The binder, an antibody Fv, covers a surface on the KH type-2 domain of small ribosomal subunit protein uS3 from Archaeoglobus fulgidus. That surface takes in a glycine-rich loop bearing positive charge, the helices on either side, and a strand that runs into an acidic tail. Every structure and outcome described here comes from a structure prediction model, and none has been measured experimentally.

Target sequence: VKEWIKDEVRSAGFGGVDILRTPLGTQVTLFVERPGLVIGKGGRRIKALTEKLKDFGIENPQVSVDEVE

Starting design: VH: EVQLVQSGAEVKKPGSSVKVSCKASGGSFEDEAISWVRQAPGQGLEWMGVIYGGSDWTNYAQKFQGRVTITADESTSTAYMELSSLRSEDTAVYYCARRDEDDGGSYAIYYWGQGTLVTVSS VL: NFMLTQPHSVSESPGKTVTISCTRSSGNIRKRTIQWYQQRPGSAPTTVIYDNSKRPSGVPDRFSGSIDSSSNSASLTISGLKTEDEADYYCQSDGGNVLRWVFGGGTKLTVL

Modelled complex:
């Protein structure tokens, strides 16, 4: 999963990913140089990325993005 | 031209919740984010979180994670901010704000709602 | 994670020029666009500068914004000061999208 994420956001400047399982779901935090490229217009790219995480069996994924400096 | 109209002032008791609405007109509700910002009396501006109205993607400030829920209703072009487990320090004016892109998508002017005073007192 | 630092207050006489600074603590000031907001007592903030240096329609051209990469700061300059310019001014950093907004602490402008 982490390797797929790294490839998927490479154009935005991958800086890391934290995955944390909680009782309410899986929190995925992406650290990238250009967060806007991951989020996409209208949040449509990050929504699509979130849906694809379900294909890896991740339950209730919640994706957030943070800027790496 | 973007306009944001918020719901009216509220008085709440500690431990309760408040839900503030922000109706947007003009621009593309589904394509632009709505941010929520609060300002305690005599204090500066504090960002709380953001939503895209079309995708429902949200991002919350860590301080409010677990207490804030931001939602949107695309059919009415309205965003909502709900803050739970209210305390007296949550007394503030709550603003929504939205950008409007010019041609090319490179520039953004932010428009602010009129503000909603939420007073938390026993 | 970074902070934007503004002077707490500035003052100047009518007709003069004032500059309000906004210094980014880490990372390049140009990485994200800088907005400036004016807030009069009891009112919502309004945009006076967006995208580092642009003015919304209706904002007088005596308001200008600039970026200084060498000091890692943004500046709001108000020339020909009027008493109606007396307000709080906030800088804000945004990547043109939905990231966490960062506000400066605000600057109270007094026109004496």
């Amino acid at each position: 999963v982490k390797e797929w994420i790294k490839d998927e956001v490479r154009s935005a400047g991958f800086g890391g990913v934290d995955i944390l399982r909680t009782p309410l779901g899986t929190q995925v935090t992406l650290f990238v140089e250009r967060p806007g490229l991951v989020i996409g217009k209208g949040g449509r790219r990050i929504k699509a990325l979130t849906e694809k995480l379900k294909d890896f069996g991740i339950e209730n994924p919640q994706v957030s993005v943070d800027e790496v400096e | 031209e973007v306009q944001l109209v918020q719901s009216g002032a509220e008085v709440k008791k500690p431990g309760s919740s408040v839900k503030v609405s922000c109706k947007a007109s003009g621009g593309s509700f589904e394509d632009e984010a709505i941010s929520w910002v609060r300002q305690a009396p005599g204090q500066g501006l504090e960002w709380m979180g953001v939503i895209y109205g079309g995708s429902d993607w949200t991002n919350y400030a860590q301080k409010f994670q677990g207490r804030v829920t931001i939602t949107a209703d695309e059919s009415t072009s309205t965003a909502y901010m709900e803050l739970s487990s209210l305390r007296s320090e949550d007394t503030a004016v709550y603003y929504c704000a939205r950008r409007d892109e010019d041609d090319g998508g490179s520039y953004a002017i932010y428009y602010w709602g009129q503000g909603t005073l939420v007073t938390v007192s026993s | 994670n970074f902070m934007l630092t503004q002077p707490h207050s500035v003052s100047e006489s009518p007709g003069k020029t004032v500059t309000i600074s906004c210094t980014r603590s880490s990372g390049n000031i140009r990485k994200r666009t800088i907005q400036w907001y004016q807030q009069r007592p009891g009112s919502a903030p309004t945009t006076v500068i967006y995208d580092n240096s642009k003015r919304p329609s209706g904002v007088p051209d005596r308001f200008s914004g600039s970026i200084d990469s060498s000091s890692n700061s943004a500046s709001l300059t108000i020339s020909g000061l009027k008493t109606e310019d007396e307000a709080d001014y906030y800088c804000q950093s945004d990547g043109g999208n939905v990231l966490r907004w960062v506000f400066g602490g605000g600057t109270k402008l007094t026109v004496l």

HC and LC mark the binder's heavy and light chains, and numbering runs sequentially along each chain, not by an antibody scheme. At the start, HC Asp31, Tyr52, Ser55 and Trp57 gather around the target's loop and the following helix, while LC Lys31 and Arg32 pair with target Glu67. Each candidate is built from and compared with the current lead, initially the starting design.

Candidate 1, HC Tyr52→Asp + HC Ser55→Asn, ranks far lower. In the current lead, these CDR-H2 residues cover the loop: the tyrosine lies against target Ile39, Gly42 and Gly43, and the serine hydrogen-bonds to the Gly42 backbone. The variant cannot be placed reliably. Glycines expose flat backbone that suits a ring, so a small charged replacement is plausibly a poor match, though either edit could be responsible.

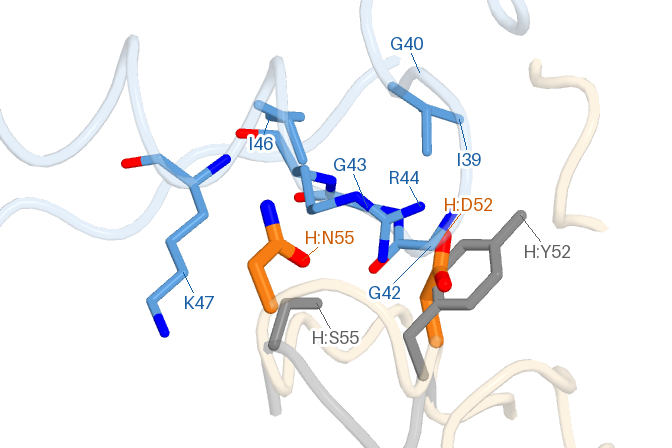
HC Ser55→Asn and HC Tyr52→Asp laid onto the earlier pose, with old side chains gray, new ones orange and target residues, including Ile39, Gly42 and Lys47, blue. Here and below, any dashes link polar atoms that lie close in one sampled model; a bond that most other predictions lack is treated as absent in the text.

Candidate 2, HC Glu30→Ser + HC Ser55→Ala + LC Asn97→Arg + LC Arg100→Leu, is predicted to be tolerated, without displacing the current lead. HC Ala55 gives up the bond to target Gly42 but stays against Gly43 and Lys47, bonding to the latter through its own backbone. LC Arg97 reaches target Asp66, while HC Asp31 loses its packing with target Lys41. The serine hydroxyl appears dispensable in this combination.

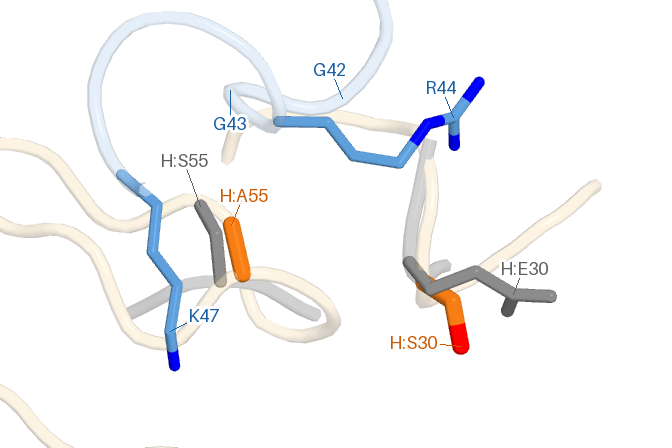
HC Ser55→Ala and HC Glu30→Ser beside target Gly42, Gly43, Arg44 and Lys47.

With HC Tyr52→Phe + HC Ala108→Pro + LC Lys31→Arg + LC Val98→Ile, candidate 3 scores about level and is not kept. HC Phe52 covers the same target residues as tyrosine, suggesting that the ring does the work. LC Arg31 preserves the salt bridge to target Glu67. LC Ile98 rests on target Ser64 and Val65, whereas valine only grazes Ile39.

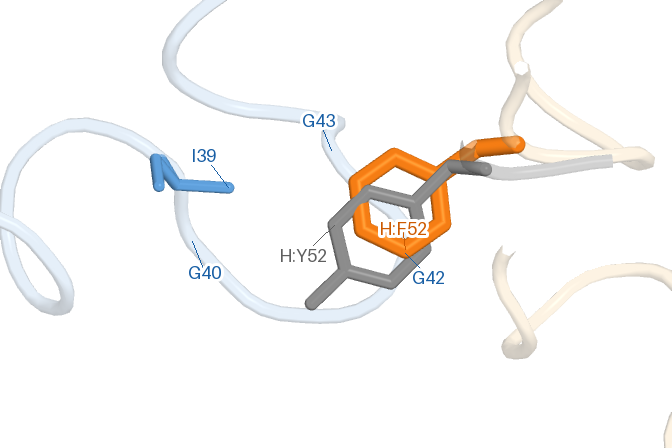
HC Tyr52→Phe with target Ile39, Gly40, Gly42 and Gly43.

Candidate 4 carries HC Asp31→Arg + HC Trp57→Tyr + LC Ser53→Asn + LC Arg100→Asp and ranks lower, with no dependable pose. In the current lead, HC Asp31 in CDR-H1 forms a salt bridge with target Arg44, and HC Trp57 touches target Ile46 and bonds to the Val63 backbone. Neither LC position has a lasting contact. Repulsion between the new arginine and the basic loop is a likely contributor.

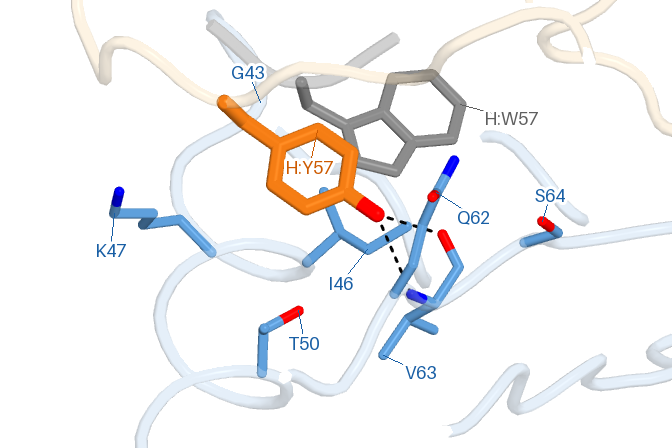
HC Trp57→Tyr near target Ile46, Lys47, Thr50 and Val63.

In candidate 5, HC Asp31→Phe + LC Lys31→Glu + LC Asn97→His + LC Leu99→Val, the modelled interface deteriorates sharply. The pose becomes uncertain. The edits remove charged partners of target Arg44 and Glu67, and put an acid where it would face the latter. That seems a likelier cause than the CDR-L3 changes, whose original residues only brush the area around target Ile39.

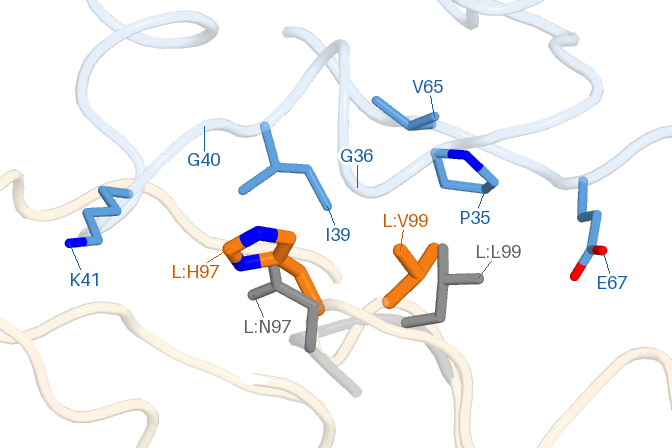
LC Asn97→His and LC Leu99→Val near target Pro35, Gly36, Ile39 and Val65.

Candidate 6, HC Tyr52→Phe + HC Ser55→Gln + LC Arg32→His + LC Asn97→Tyr, scores far below the current lead and has no trustworthy pose. The phenylalanine is tolerated in candidate 3, so suspicion falls elsewhere. Glutamine may crowd the serine's place beside target Gly42, and a mostly neutral histidine would poorly replace arginine's salt bridge to target Glu67.

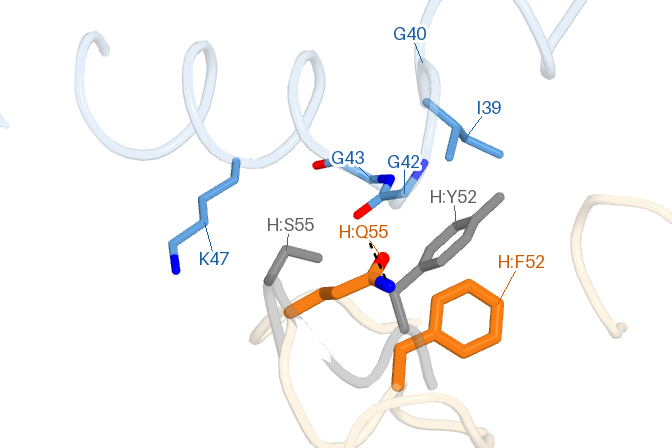
HC Ser55→Gln and HC Tyr52→Phe with target Ile39, Gly42, Gly43 and Lys47.

Candidate 7, LC Lys31→Ala + LC Arg32→Leu, is predicted to be severely damaging. Both original CDR-L1 residues form salt bridges with target Glu67, and without them the model cannot settle on a placement. Because nothing else changes, this is the clearest sign that the acidic tail favors positive charge opposite it, although the two positions are not separated.

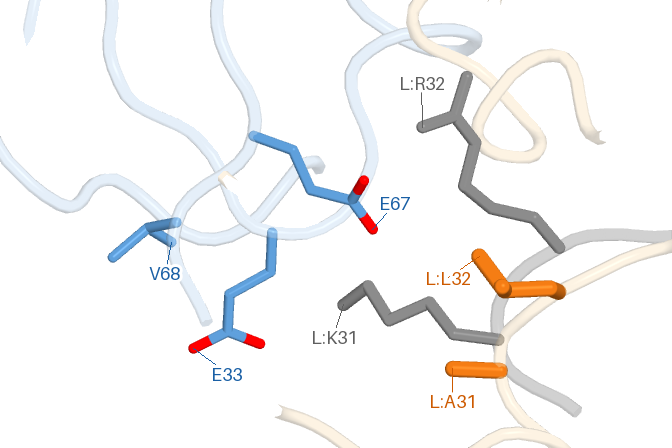
LC Lys31→Ala and LC Arg32→Leu laid onto the earlier pose, with target Glu33, Glu67 and Val68.

HC Ser55→Glu + LC Leu99→Trp make candidate 8, which ranks much worse. The original serine fits closely against target Gly43 and Lys47, and the leucine lightly touches target Ile39 and Val65. No reliable new contacts can be read. Both replacements are larger, so crowding may outweigh any attraction between the glutamate and target Lys47.

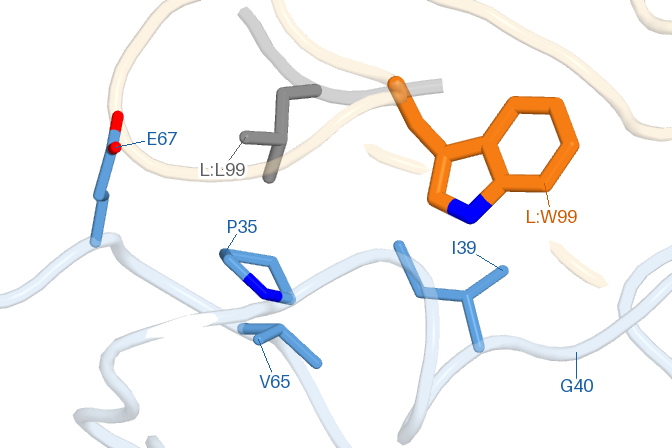
LC Leu99→Trp laid onto the earlier pose, near target Pro35, Ile39 and Val65.

Candidate 9, HC Glu30→Asp + HC Tyr52→Phe + LC Lys31→Arg + LC Arg100→Asp, ranks about the same, so the current lead stands. The phenylalanine again keeps the loop contacts. LC Arg31 bonds to the backbone of target Glu67 and moves its salt bridge to Glu69, while LC Asn97 and Val98 gain contacts with target Ser64 and Val65. The contacts do not explain why these additions bring no benefit.

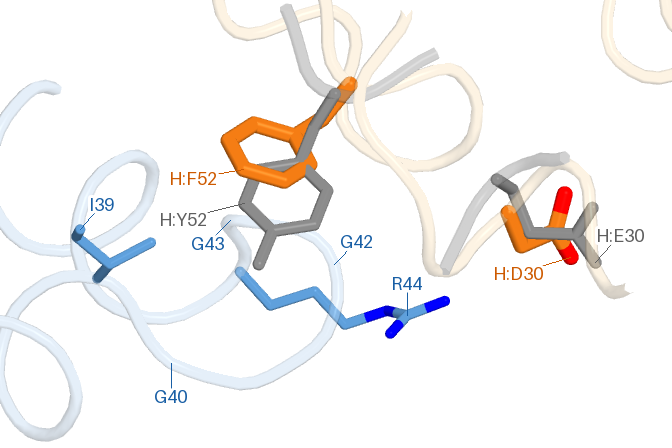
HC Tyr52→Phe and HC Glu30→Asp beside target Ile39, Gly42, Gly43 and Arg44.

For candidate 10, HC Asp31→Val + HC Tyr52→Arg, the modelled interface deteriorates greatly, leaving no credible pose. Valine cannot replace the salt bridge to target Arg44, and arginine substitutes a flexible cation for the ring on target Ile39 and the glycines. Together they make the binder more positive opposite an already basic loop, which is probably unfavorable.

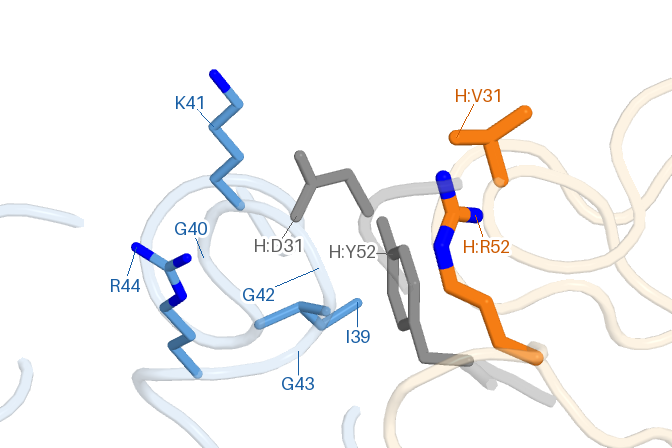
HC Tyr52→Arg and HC Asp31→Val along target Ile39 to Arg44.

Candidate 11, HC Glu30→Asp + HC Glu101→Asp + LC Lys31→Arg + LC Thr33→Ser, scores on a par with the current lead and is set aside. LC Arg31 again spans target Glu67 and Glu69, and HC Asn59 gains a hydrogen bond to target Gln62. The other edited positions touch the target faintly or not at all. Every charge is conserved, which may account for the tolerance.

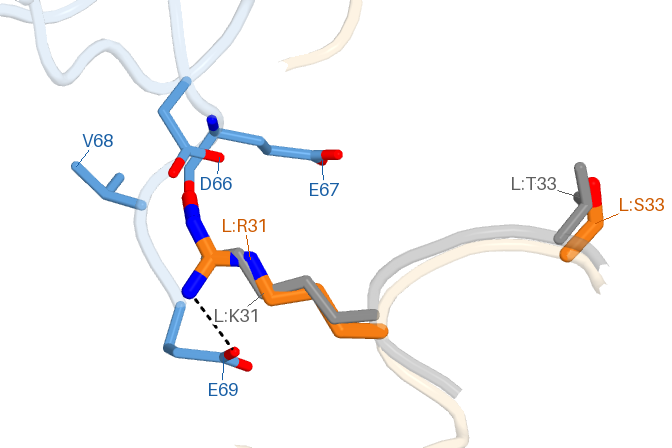
LC Lys31→Arg and LC Thr33→Ser near target Asp66 to Glu69, with the old binder laid onto the new pose.

Candidate 12, HC Tyr52→Phe + HC Trp57→Phe, ranks higher and becomes the current lead. HC Phe52 retains the loop contacts. HC Phe57 lacks tryptophan's hydrogen bond to target Val63 but lies against Lys47 as well as Ile46. Elsewhere, LC Lys31 bonds to the backbone of target Val68, and LC Val98 meets target Val65. Since earlier combinations containing HC Phe52 bring no gain, the smaller ring at HC 57 is the likelier contributor, perhaps by fitting the helix more closely, but it is not tested alone.

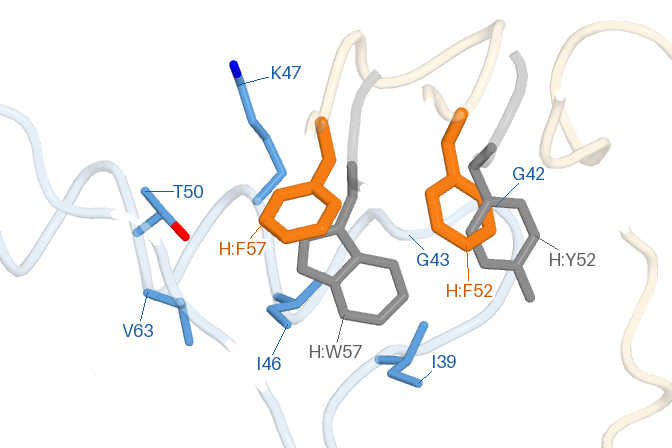
HC Trp57→Phe and HC Tyr52→Phe with target Ile39, Gly43, Ile46, Lys47 and Val63.

Candidate 13 combines HC Phe57→Met + HC Asn59→Ile + LC Asn97→Asp + LC Val98→Leu and scores far below the current lead. Its placement is unresolved. Methionine removes the ring from target Ile46 and Lys47, and isoleucine cannot reproduce HC Asn59's hydrogen bonds to target Val63 and Ser64. The LC edits alter residues resting on target Pro35, Ser64 and Val65, and add an acid near Asp66. Any of these could contribute.

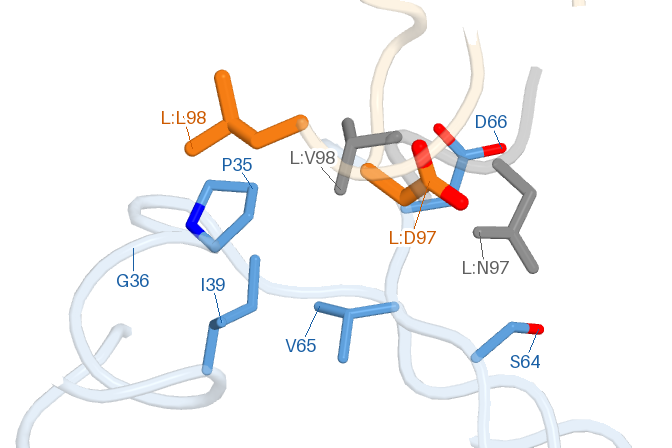
LC Val98→Leu and LC Asn97→Asp near target Pro35, Ser64, Val65 and Asp66.

Candidate 14, HC Asp56→Gly + HC Glu101→Asp + LC Lys31→Arg + LC Gly96→Arg, is predicted to be advantageous, and all its edits carry forward. Where glycine only skims target Val65 and Asp66, LC Arg96 in CDR-L3 forms a salt bridge with target Glu69. LC Arg31 leaves target Glu67 to lie along Glu69 and bond to the Val68 and Glu69 backbone. LC Val98 loses its packing with target Val65, and the edited HC positions stay peripheral. Extra positive charge at the acidic tail is a reasonable, though not isolated, explanation.

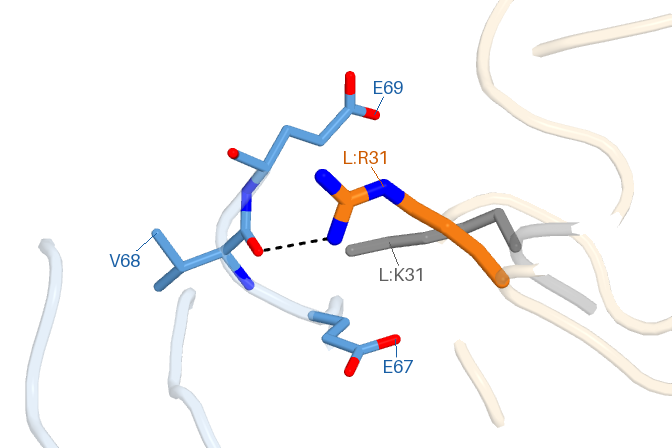
LC Lys31→Arg with target Glu67, Val68 and Glu69.

With HC Phe52→Gln + HC Asn59→Ile + HC Asp101→Ile + LC Asn97→Leu, candidate 15 ranks far worse and yields no convincing pose. It removes the ring over the target's glycines and the asparagine that bonds to target Val63, and puts a hydrophobic residue where LC Asn97 meets target Asp66. The result echoes candidates 1, 10 and 13 without singling out one cause.

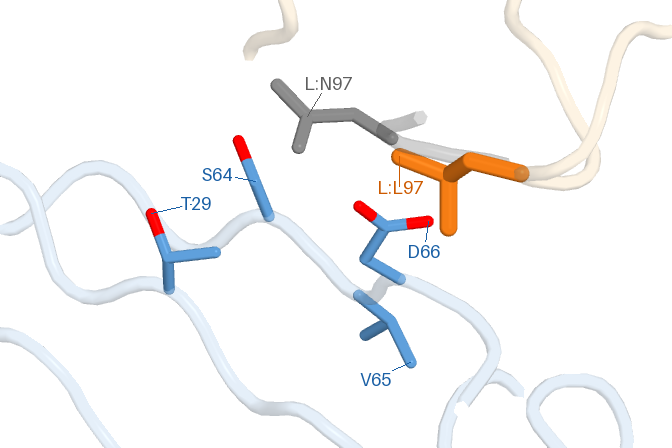
LC Asn97→Leu near target Thr29, Ser64, Val65 and Asp66.

In candidate 16, HC Glu30→Asp + LC Pro56→Leu + LC Asp94→Asn + LC Val98→Pro, the modelled interface improves, and the edits are kept. LC Pro98 retains valine's contact with target Ile39 and adds Pro35, while the other edited residues make little or no contact. LC Arg31 gains a salt bridge to target Glu67, and LC Arg96 settles against target Glu69, although some HC contacts with target Gln62 and Leu24 disappear. Proline may suit this hydrophobic patch and stiffen CDR-L3, and removing an acid may also help.

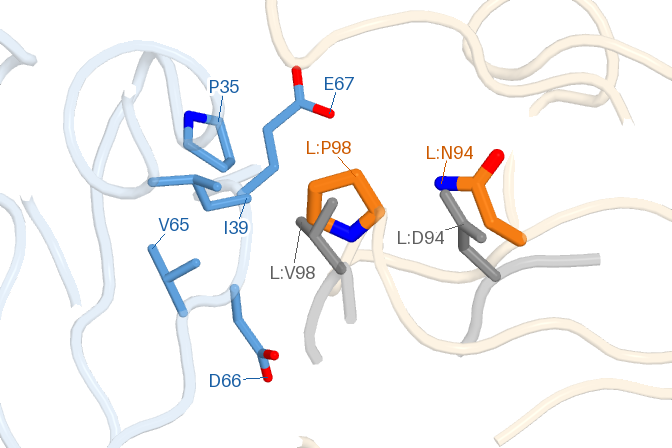
LC Val98→Pro and LC Asp94→Asn with target Pro35, Ile39, Val65 and Glu67.

Candidate 16 is the best design overall and ranks far above the start, carrying the edits of candidates 12, 14 and 16.

Final design: VH: EVQLVQSGAEVKKPGSSVKVSCKASGGSFDDEAISWVRQAPGQGLEWMGVIFGGSGFTNYAQKFQGRVTITADESTSTAYMELSSLRSEDTAVYYCARRDDDDGGSYAIYYWGQGTLVTVSS VL: NFMLTQPHSVSESPGKTVTISCTRSSGNIRRRTIQWYQQRPGSAPTTVIYDNSKRLSGVPDRFSGSIDSSSNSASLTISGLKTEDEADYYCQSNGRNPLRWVFGGGTKLTVL

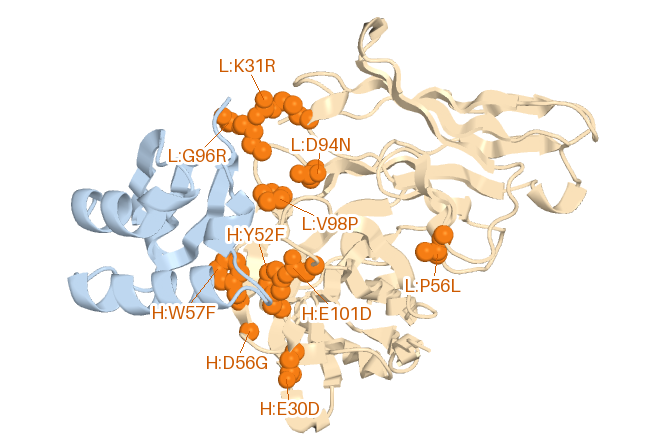
The whole final complex, with the target pale blue, the binder pale orange and side chains that differ from the start as orange spheres.

The predictions favor a binder that matches the opposite charges at the two ends of this site. An acid at HC 31 faces target Lys41 and Arg44, while basic side chains at LC 31, 32 and 96 meet target Glu67 and Glu69. Between them, they favor aromatic rings at HC 52, over target Ile39 and the glycines, and at HC 57, against target Ile46 and Lys47, with phenylalanine serving at both. A small residue suits HC 55, asparagine at HC 59 supplies a hydrogen bond to the target strand, and compact hydrophobic residues at LC 98 and 99 cover the patch around target Pro35 and Ile39.

The changes to avoid, all inferred from combined edits, are replacing the acid at HC 31, stripping positive charge from CDR-L1, losing either aromatic ring, enlarging HC 55 or LC 99, and making HC 59 hydrophobic.